# Mutations in an antibody Fv modelled against Tissierellia thioredoxin

The starting design was a 237-residue antibody Fv that sat across helices, loops and strands of thioredoxin from Tissierellia, using both variable domains. All structures and binding effects were computed, and none was measured.

Target sequence: MKVVENISENTLLFFKTNSCAICDSMIEKLFTELKDIDIDLKIVQIEEEPALKGKYLVFTAPTLLYLKNGNEIFRESGFFDFPKIIHILENELQLN

Starting design: VH: QVQLVQSGAEVKKPGSSVKVSCKASGGTSGRYLLSWVRQAPGQGLEWMGGILNGPGNTNYAQKFQGRVTITADESTSTAYMELSSLRSEDTAVYYCARLASIEPDDDDDDFENIIIWGQGTTVTVSS VL: QSALTQPASVSASPGQSITISCTGTSSDFVNFEFVSWYQQHPGKAPKLLIFDVNKRSSGVSHRFSGSKSGNTASLTISGLQAEDEADYYCSSYFGDLAEVFGTGTKVTVL

Predicted structure:
């Protein structure tokens, strides 16, 4: 998993705010749980990029969403179901 | 202008089901969250659940889990809320509400949220 | 799953200012970065006043303003007018797109 600034063909978006107490620990957990998955991660600080919050209708932090060729495949907010996330990512990436 | 038009009032017996429709008139495009909110007589607003268009993700309030189903038909721009096993305390006005964002024209401006509410559908559950 | 707490009623004379509080509990983990405020007149659907804590919806009077501190959001109505007599609800989101409404506040203009 690699941190990027631009949305690509397969991108995870992680939305955070300055006031989100658990957001940094959740980012660390993303790297631990998804370490064997080759996917781009864009970290979106909502205060710095408010247009992305609007574009994707993000209502809470933390929020994780997966874009495949511009299409939203899943999102999760608050608490993440990593077994479900890993299963979806493996299916969508391994079909290449 | 987009408007949400809901189906008409219904009178139901306990134990039956109701299915309320919510049609967007004037067309819709882009991403939106459609929510169902009810209000019993003299009571506050109570969120029941919602659906994101596109991926079709749904979530339901725990109180209604197992009794409520929210669906959307993009070909007709219509969403549905079905509530089963009705009881007298389900007597309420049922609203649909659609949240969408408008992108700013100016690159240094914030986005704006637009929330549009349907007119409400009265459901009366009586023996 | 708990409702957000609001005072049941607030009253004031025309021209005065009022503030309505909206408080979550720490156990609910409510994110007040995205609090909304709604106005509802009798027999009408709710109308959005404020979103994202302090941003006024288009066409809403500058007499309405929002703020937050900790687990409490506030709606302030300055220069109270007869038309402001209504019910007011806050709302916020939990994870998984779950919306929680406040208990509601009846505003009476004396």
């Amino acid at each position: 998993m690699k941190v990027v600034e631009n949305i690509s063909e397969n991108t995870l978006l992680f939305f955070k705010t300055n006031s989100c107490a658990i957001c940094d620990s959740m980012i660390e957990k993303l790297f631990t749980e998804l370490k064997d998955i080759d996917i781009d991660l864009k970290i979106v600080q909502i205060e710095e990029e408010p247009a992305l919050k609007g574009k994707y209708l993000v209502f809470t932090a933390p929020t994780l969403l997966y874009l495949k060729n511009g299409n939203e495949i899943f999102r999760e907010s608050g608490f993440f179901d990593f077994p479900k996330i890993i299963h979806i990512l493996e299916n969508e990436l391994q079909l290449n | 202008q987009v408007q949400l038009v809901q189906s008409g009032a219904e009178v139901k017996k306990p134990g039956s089901s109701v299915k309320v429709s919510c049609k967007a008139s004037g067309g819709t495009s882009g991403r939106y969250l459609l929510s169902w909110v009810r209000q019993a007589p003299g009571q506050g607003l109570e969120w029941m659940g919602g659906i994101l268009n596109g991926p079709g993700n749904t979530n339901y309030a725990q109180k209604f889990q197992g009794r409520v189903t929210i669906t959307a038909d993009e070909s007709t721009s219509t969403a549905y809320m079905e509530l089963s096993s009705l009881r007298s305390e389900d007597t309420a006005v049922y609203y649909c509400a659609r949240l969408a964002s408008i992108e700013p024209d100016d690159d240094d401006d914030d986005f704006e949220n637009i929330i549009i509410w349907g007119q409400g559908t009265t459901v009366t559950v009586s023996s | 799953q708990s409702a957000l707490t609001q005072p049941a009623s607030v009253s004031a004379s025309p021209g005065q200012s009022i503030t309505i509080s909206c408080t979550g509990t720490s156990s609910d983990f409510v994110n007040f970065e995205f609090v909304s405020w709604y106005q509802q007149h009798p027999g009408k659907a709710p109308k959005l006043l404020i979103f994202d804590v302090n941003k006024r919806s288009s066409g809403v009077s500058h007499r309405f303003s929002g703020s937050k501190s900790g687990n409490t959001a506030s709606l302030t109505i300055s220069g109270l007018q007869a038309e402001d007599e209504a019910d007011y609800y806050c709302s916020s989101y939990f994870g998984d797109l779950a919306e929680v409404f406040g208990t509601g506040t009846k505003v009476t203009v004396l």

Numbering is sequential along each chain and follows no antibody scheme. Binder residues carry the prefix VH or VL, and unprefixed residues belong to the target.

VH L33, VH L99, VL F34, VL Y93 and VL L97 surrounded the target's loop residue F59. On the neighbouring helix, VH F111 lay against P50, K53 and G54, VH S101 met G54, and VL D52 formed a salt bridge with K53. VH R31 rested on Y56 and L57 and paired with E72, while VL E33 hydrogen-bonded to S19.

(1) The first variant combined VH Y32N, VH P55F, VL F34N and VL Y93F. VH Y32 had grazed L57 and VH P55 had grazed E72; both VL aromatics had contacted F59, with VL F34 in CDR-L1 also reaching T17, K53 and T60. Where these mutations were made, predicted affinity fell sharply. The pose shifted, VH F55 settled on E72, and VL N34 offered only a hydrogen bond to the F59 backbone. Losing the broad packing of VL F34 was a plausible cause, though it was not tested alone.

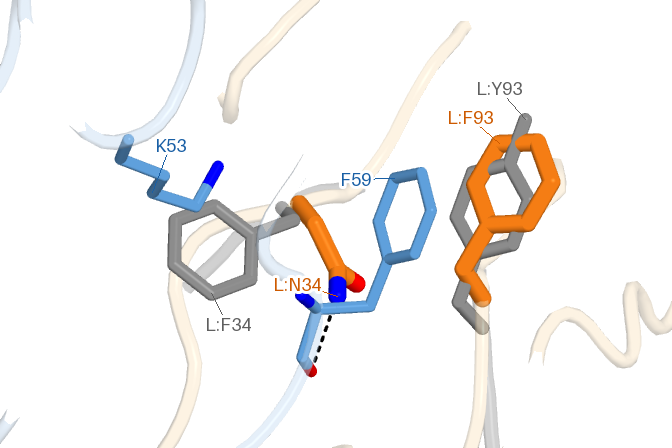
VL F34N and VL Y93F near K53 and F59, with the old binder overlaid on the new pose, old side chains gray, new ones orange and target residues blue. Each close-up shows one of several predicted models, with close polar atoms joined by dashes; the text goes by what most predictions agree on, which may be fewer bonds.

(2) VH L33I, VH N57R, VH E103G and VL D52P replaced, respectively, a contact with F59, marginal contacts with R75 and K55, and the salt bridge to K53. For this variant, the interface was predicted to bind far worse. VH I33 contacted L57 and F59, and VH R57 paired with E72 but approached the like-charged R75. VH G103 and VL P52 made no lasting contact. The lost charge pair at K53 and repulsion from R75 may both have contributed.

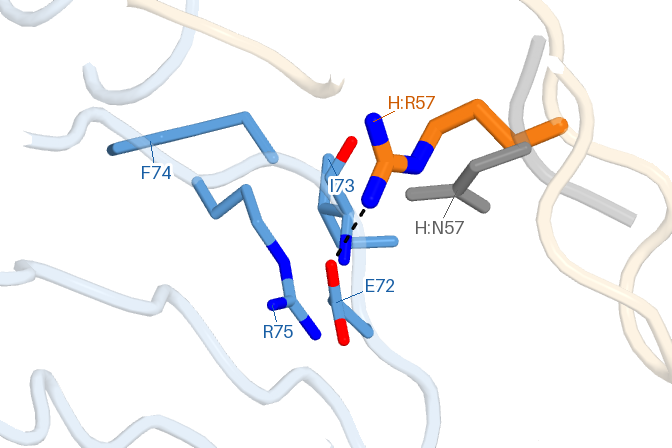
VH N57R near E72, I73, F74 and R75, with the old binder overlaid on the new pose.

(3) VH S101L changed the CDR-H3 serine lying on G54, and VL F34Q replaced the ring among T17, K53, F59 and T60. When these were introduced, the computed verdict for binding was severe impairment. VH L101 spread over K53, G54, L57 and F59, whereas VL Q34 retained only F59. The leucine's extra contacts apparently could not make up for the missing ring, or its bulk was itself unwelcome.

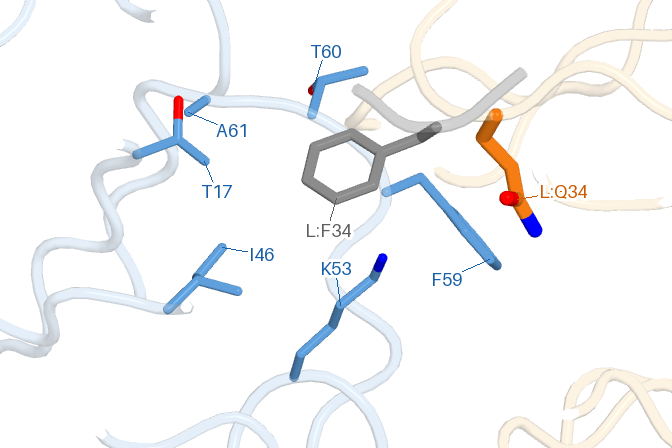
VL F34Q among T17, I46, K53, F59, T60 and A61.

(4) VL F29L and VL F94T removed two aromatics that had no persistent target contact. In complex with the target, the variant was predicted to be affinity-neutral. Neither new residue engaged the target, suggesting that these rings mattered little to the interface. The starting design remained the best design so far.

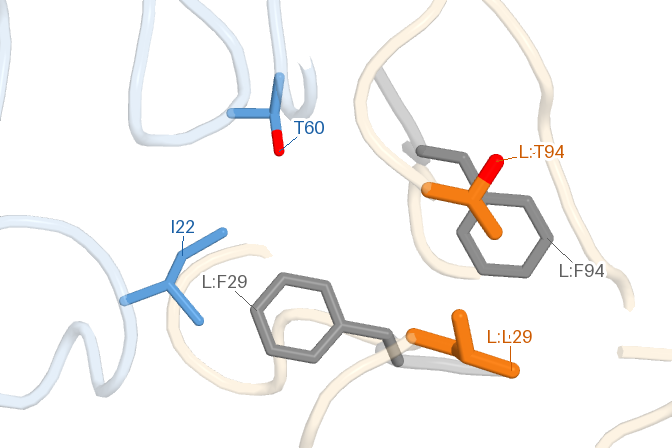
VL F29L and VL F94T with target I22 and T60.

(5) VH S101K altered the G54 contact, and VL E33T replaced the glutamate that lay on T17 and bonded to S19. Edited this way, the binder was expected to bind less strongly. VH K101 contacted K55 instead of G54, and VL T33 merely brushed T17, T60 and A61. Threonine was probably too short to reach S19, and lysine may have been a poor match for a helix bearing K53 and K55.

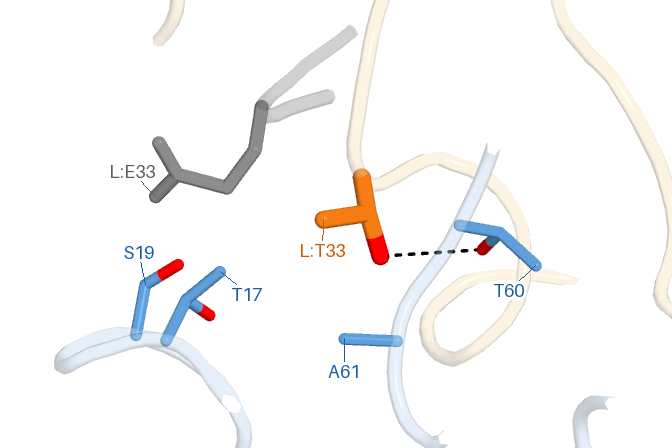
VL E33T beside T17, S19, T60 and A61.

(6) VH S101V and VL E33Q, at the same two contact sites, accompanied VL F94L and VL G95A in CDR-L3, where only the glycine had skimmed T60 and S77. With these mutations, the modelled binder gripped the target worse. VH V101 added L57 and the VL A95 backbone bonded to T60, but VL Q33 lost hold of T17 and S19. Glutamine is close to glutamate in size, so the carboxylate itself may have mattered, despite the nearby E47.

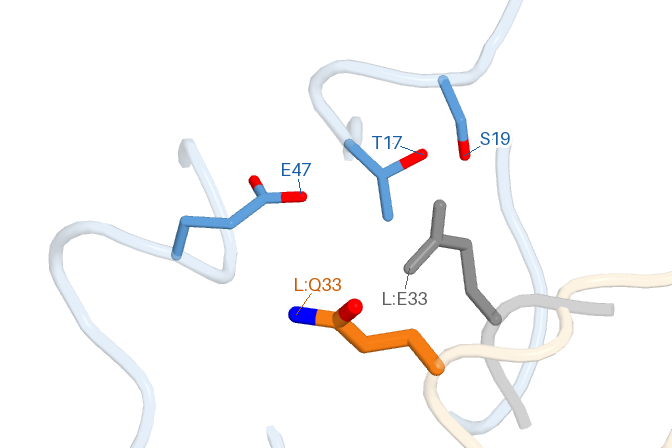
VL E33Q with T17, S19 and E47.

(7) VL E33Y replaced the partner of T17 and S19, and VL Y93I replaced a ring against F59. Where both were made, predicted affinity dropped. VL Y33 lay on T60 without the S19 bond, and VL I93 still contacted F59. The missing polar contact, the smaller surface offered to F59, or both could have been responsible.

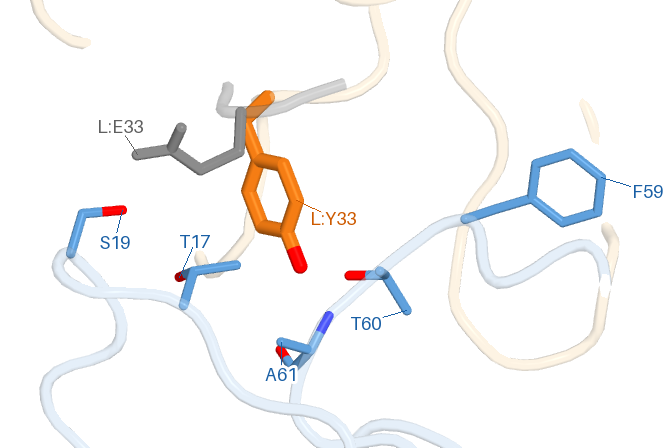
VL E33Y with T17, S19, F59, T60 and A61.

(8) VH E103I and VH D109N removed two CDR-H3 acids, the first in faint contact with K55 and the second without a regular partner. For this variant, the interface was predicted to bind better. VH I103 rested on A51 and K55, and VH N109 grazed P50 and A51. Added nonpolar contact or reduced charge in this very acidic loop may have helped. Both mutations were carried forward in the best design so far.

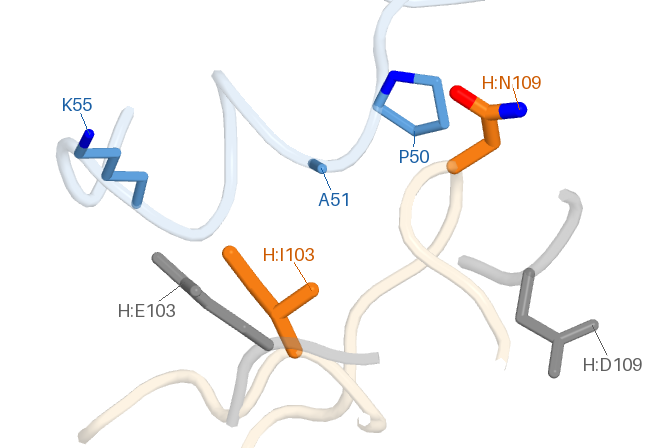
VH D109N and VH E103I near P50, A51 and K55, with the old binder overlaid on the new pose.

(9) VL D96N changed a residue skimming R75, E76 and S77, and VL L97I changed one lying on F59. When these were introduced, the computed verdict for binding was essentially no change. VL N96 bonded to the S77 backbone, while VL I97 drew back from F59. The gain and loss may have cancelled, and the variant was not kept.

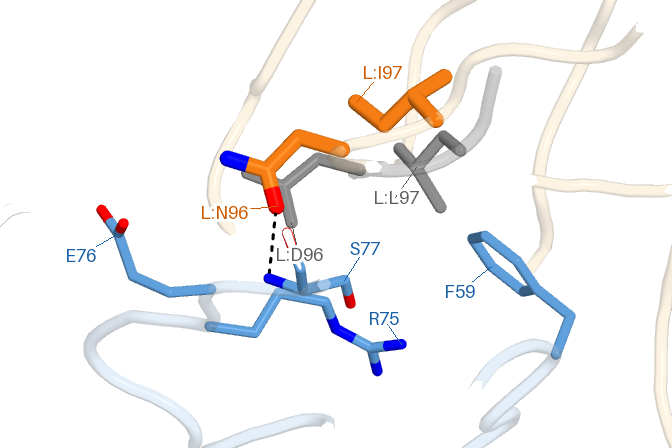
VL D96N and VL L97I with F59, R75, E76 and S77.

(10) VL N31M altered a marginal T60 contact, and VL F34R replaced the ring then lying on I46, K53, F59 and T60. In the modelled complex, the variant was affinity-reducing. VL M31 remained marginal, and VL R34 kept only K53, placing two positive charges together. As with asparagine and glutamine, a polar side chain seemed a poor substitute for this ring.

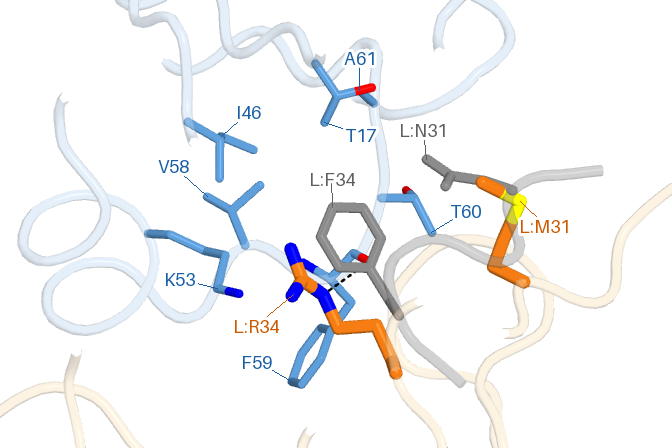
VL F34R and VL N31M with T17, I46, K53, F59 and T60.

(11) VH N113L changed a CDR-H3 residue with no stable contact, and VL Y93W enlarged a ring against F59. So edited, the binder was expected to bind more strongly. Both new side chains contacted F59 and the VL G95 backbone bonded to T60, although VH L33 and VH I103 lost their packing. A more hydrophobic enclosure of F59 was the likely reason, but neither mutation could be credited alone. Both joined the best design so far.

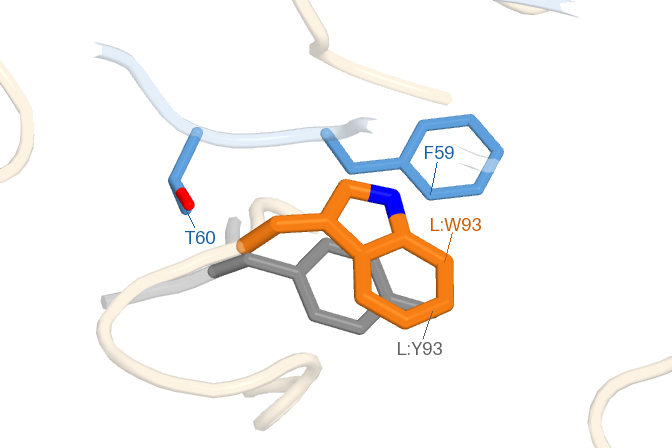
VL Y93W beside F59 and T60.

(12) VH P55I, VH D108P, VH F111Y and VL L97I were combined. The old residues had, respectively, contacted E72, brushed A51, covered P50, K53 and G54, and met F59. With these mutations, the modelled binder gripped the target better. Each position kept its contacts, VH Y111 added a hydrogen bond to K53, and VH N109 formed a backbone-to-backbone bond with A51. VH L33 returned to F59 as VH L99 and VH L113 withdrew. The tyrosine hydroxyl and a proline-stiffened CDR-H3 were plausible contributors, and all four mutations were carried forward.

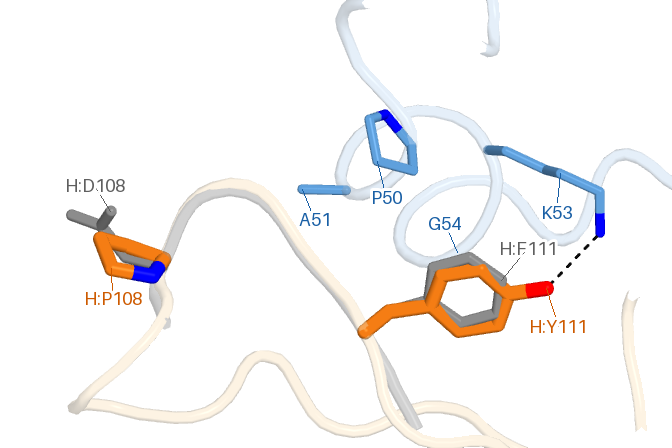
VH F111Y and VH D108P with P50, A51, K53 and G54.

(13) VH R31K replaced the CDR-H1 arginine that contacted Y56 and L57, paired with E72 and now bonded to the K55 backbone; VH L52Q replaced a leucine on R75. Where these were made, predicted affinity declined. VH K31 kept the salt bridge but lost the K55 bond and the packing on E72, and VH Q52 only grazed E72 and R75. Positive charge alone may have been insufficient, though the lost leucine contact could also explain the result.

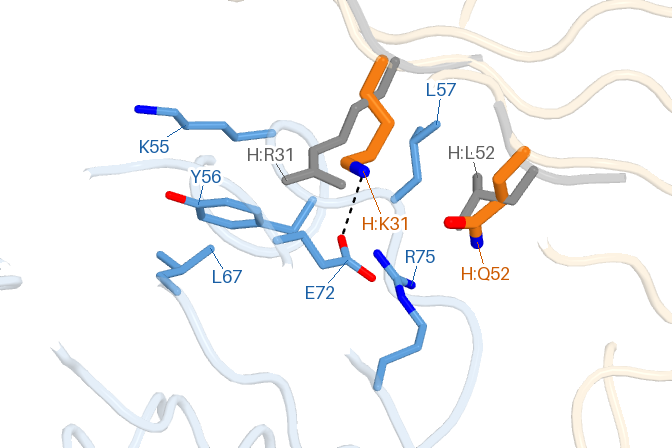
VH R31K and VH L52Q with K55, Y56, L57, E72 and R75.

(14) VH R31Y replaced the same arginine, and VL W93Y restored the original ring against F59. For this variant, the interface was predicted to bind worse. VH Y31 preserved the packing and hydrogen-bonded to E72, but lacked the salt bridge and the K55 bond. VL Y93 still met F59. The lost arginine interactions and the smaller VL ring may have shared the cost.

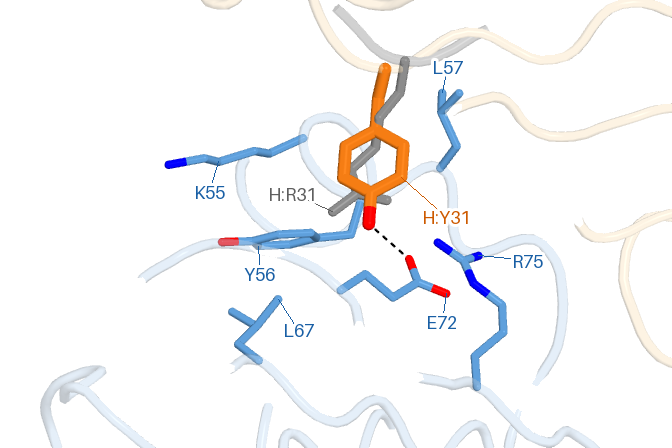
VH R31Y with K55, Y56, L57, E72 and R75.

(15) VH A100E, VH S101V, VL N31M and VL F94L came together. VH S101 had lain on G54 and bonded to its backbone, while VH A100 had brushed L57, VL F94 had brushed T60, and VL N31 had no firm contact. When these were introduced, the computed verdict for binding was impairment. VH V101 contacted G54 and L57 without the hydrogen bond, VH E100 found no partner, and VH R31 lost its K55 bond. A preference for serine at VH 101 would fit all its replacements, although none was isolated.

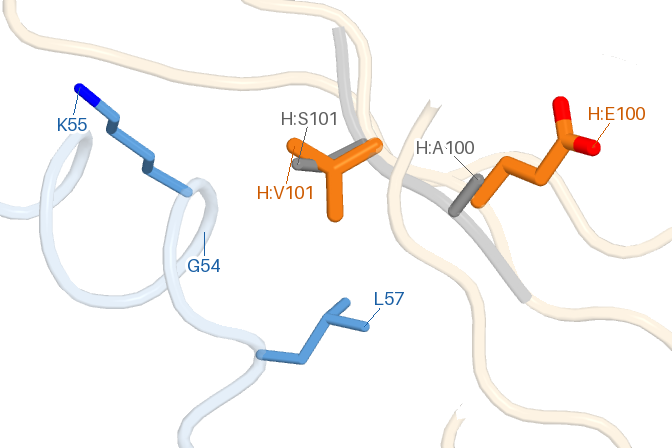
VH S101V and VH A100E near G54, K55 and L57.

(16) VH N57Y changed a faint R75 contact, and VL D52N neutralized the CDR-L2 partner of K53. In the modelled complex, the variant was strongly affinity-reducing. VH Y57 did not engage the target, VL N52 scarcely reached K53, and VL E33 and VL F34 each lost an interaction with T17. Since asparagine nearly preserves the shape of aspartate, the missing charge was the likeliest cause.

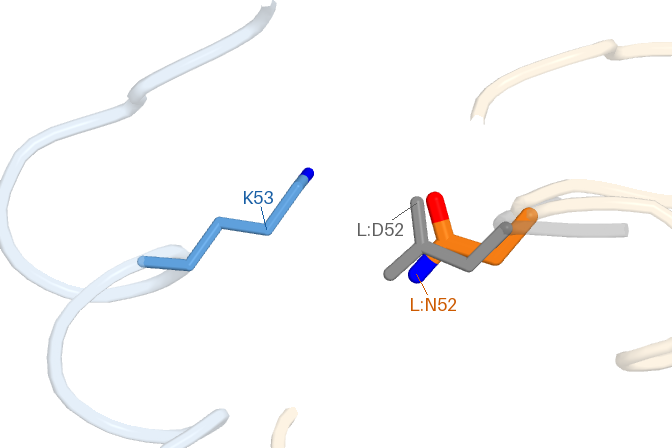
VL D52N beside K53.

(17) VH P108Y replaced a proline grazing A51, and VL D52P replaced the aspartate paired with K53. Edited this way, the binder was expected to bind far less strongly. VH Y108 still only grazed A51, VL P52 lost target contact, and hydrogen bonds to K55, A51 and T17 disappeared elsewhere. The broken salt bridge probably dominated, as all variants lacking VL D52 fared much worse.

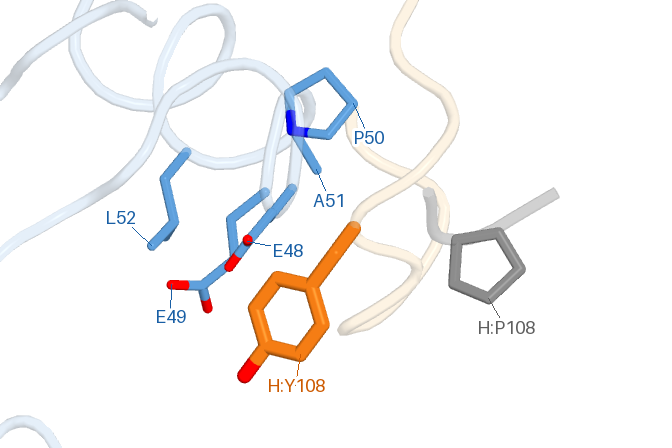
VH P108Y near E48, E49, P50, A51 and L52, with the old binder overlaid on the new pose.

The best design overall was variant 12, which carried VH P55I, VH E103I, VH D108P, VH D109N, VH F111Y, VH N113L, VL Y93W and VL L97I. Its interface was modelled with confidence, and its predicted binding was far better than that of the starting design.

Final design: VH: QVQLVQSGAEVKKPGSSVKVSCKASGGTSGRYLLSWVRQAPGQGLEWMGGILNGIGNTNYAQKFQGRVTITADESTSTAYMELSSLRSEDTAVYYCARLASIIPDDDPNDYELIIIWGQGTTVTVSS VL: QSALTQPASVSASPGQSITISCTGTSSDFVNFEFVSWYQQHPGKAPKLLIFDVNKRSSGVSHRFSGSKSGNTASLTISGLQAEDEADYYCSSWFGDIAEVFGTGTKVTVL

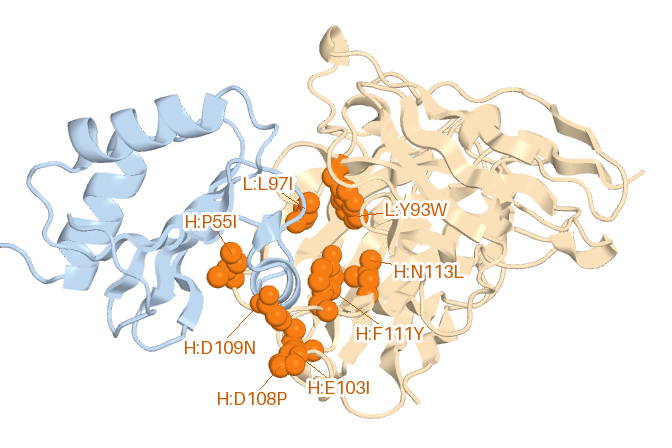
The final complex, with the target pale blue, the binder pale orange and side chains that differ from the start as orange spheres.

Because mutations were always combined, preferences at single positions remained inferences. The predictions favored a hydrophobic enclosure for F59, with phenylalanine at VL 34, tryptophan at VL 93 and aliphatic residues at VH 33 and VL 97. Leucine at VH 113 accompanied a gain, though its F59 contact did not persist. At K53, they favored an aspartate at VL 52 for the salt bridge, with tyrosine at VH 111 adding packing and a hydrogen bond. Around this core they favored arginine at VH 31 for E72 and the K55 backbone, a small serine at VH 101 for G54, glutamate at VL 33 for T17 and S19, and a less acidic CDR-H3 near A51. They weighed most heavily against removing the charge at VL 52 or placing a polar residue at VL 34, and also against enlarging VH 101 or replacing VH R31 or VL E33.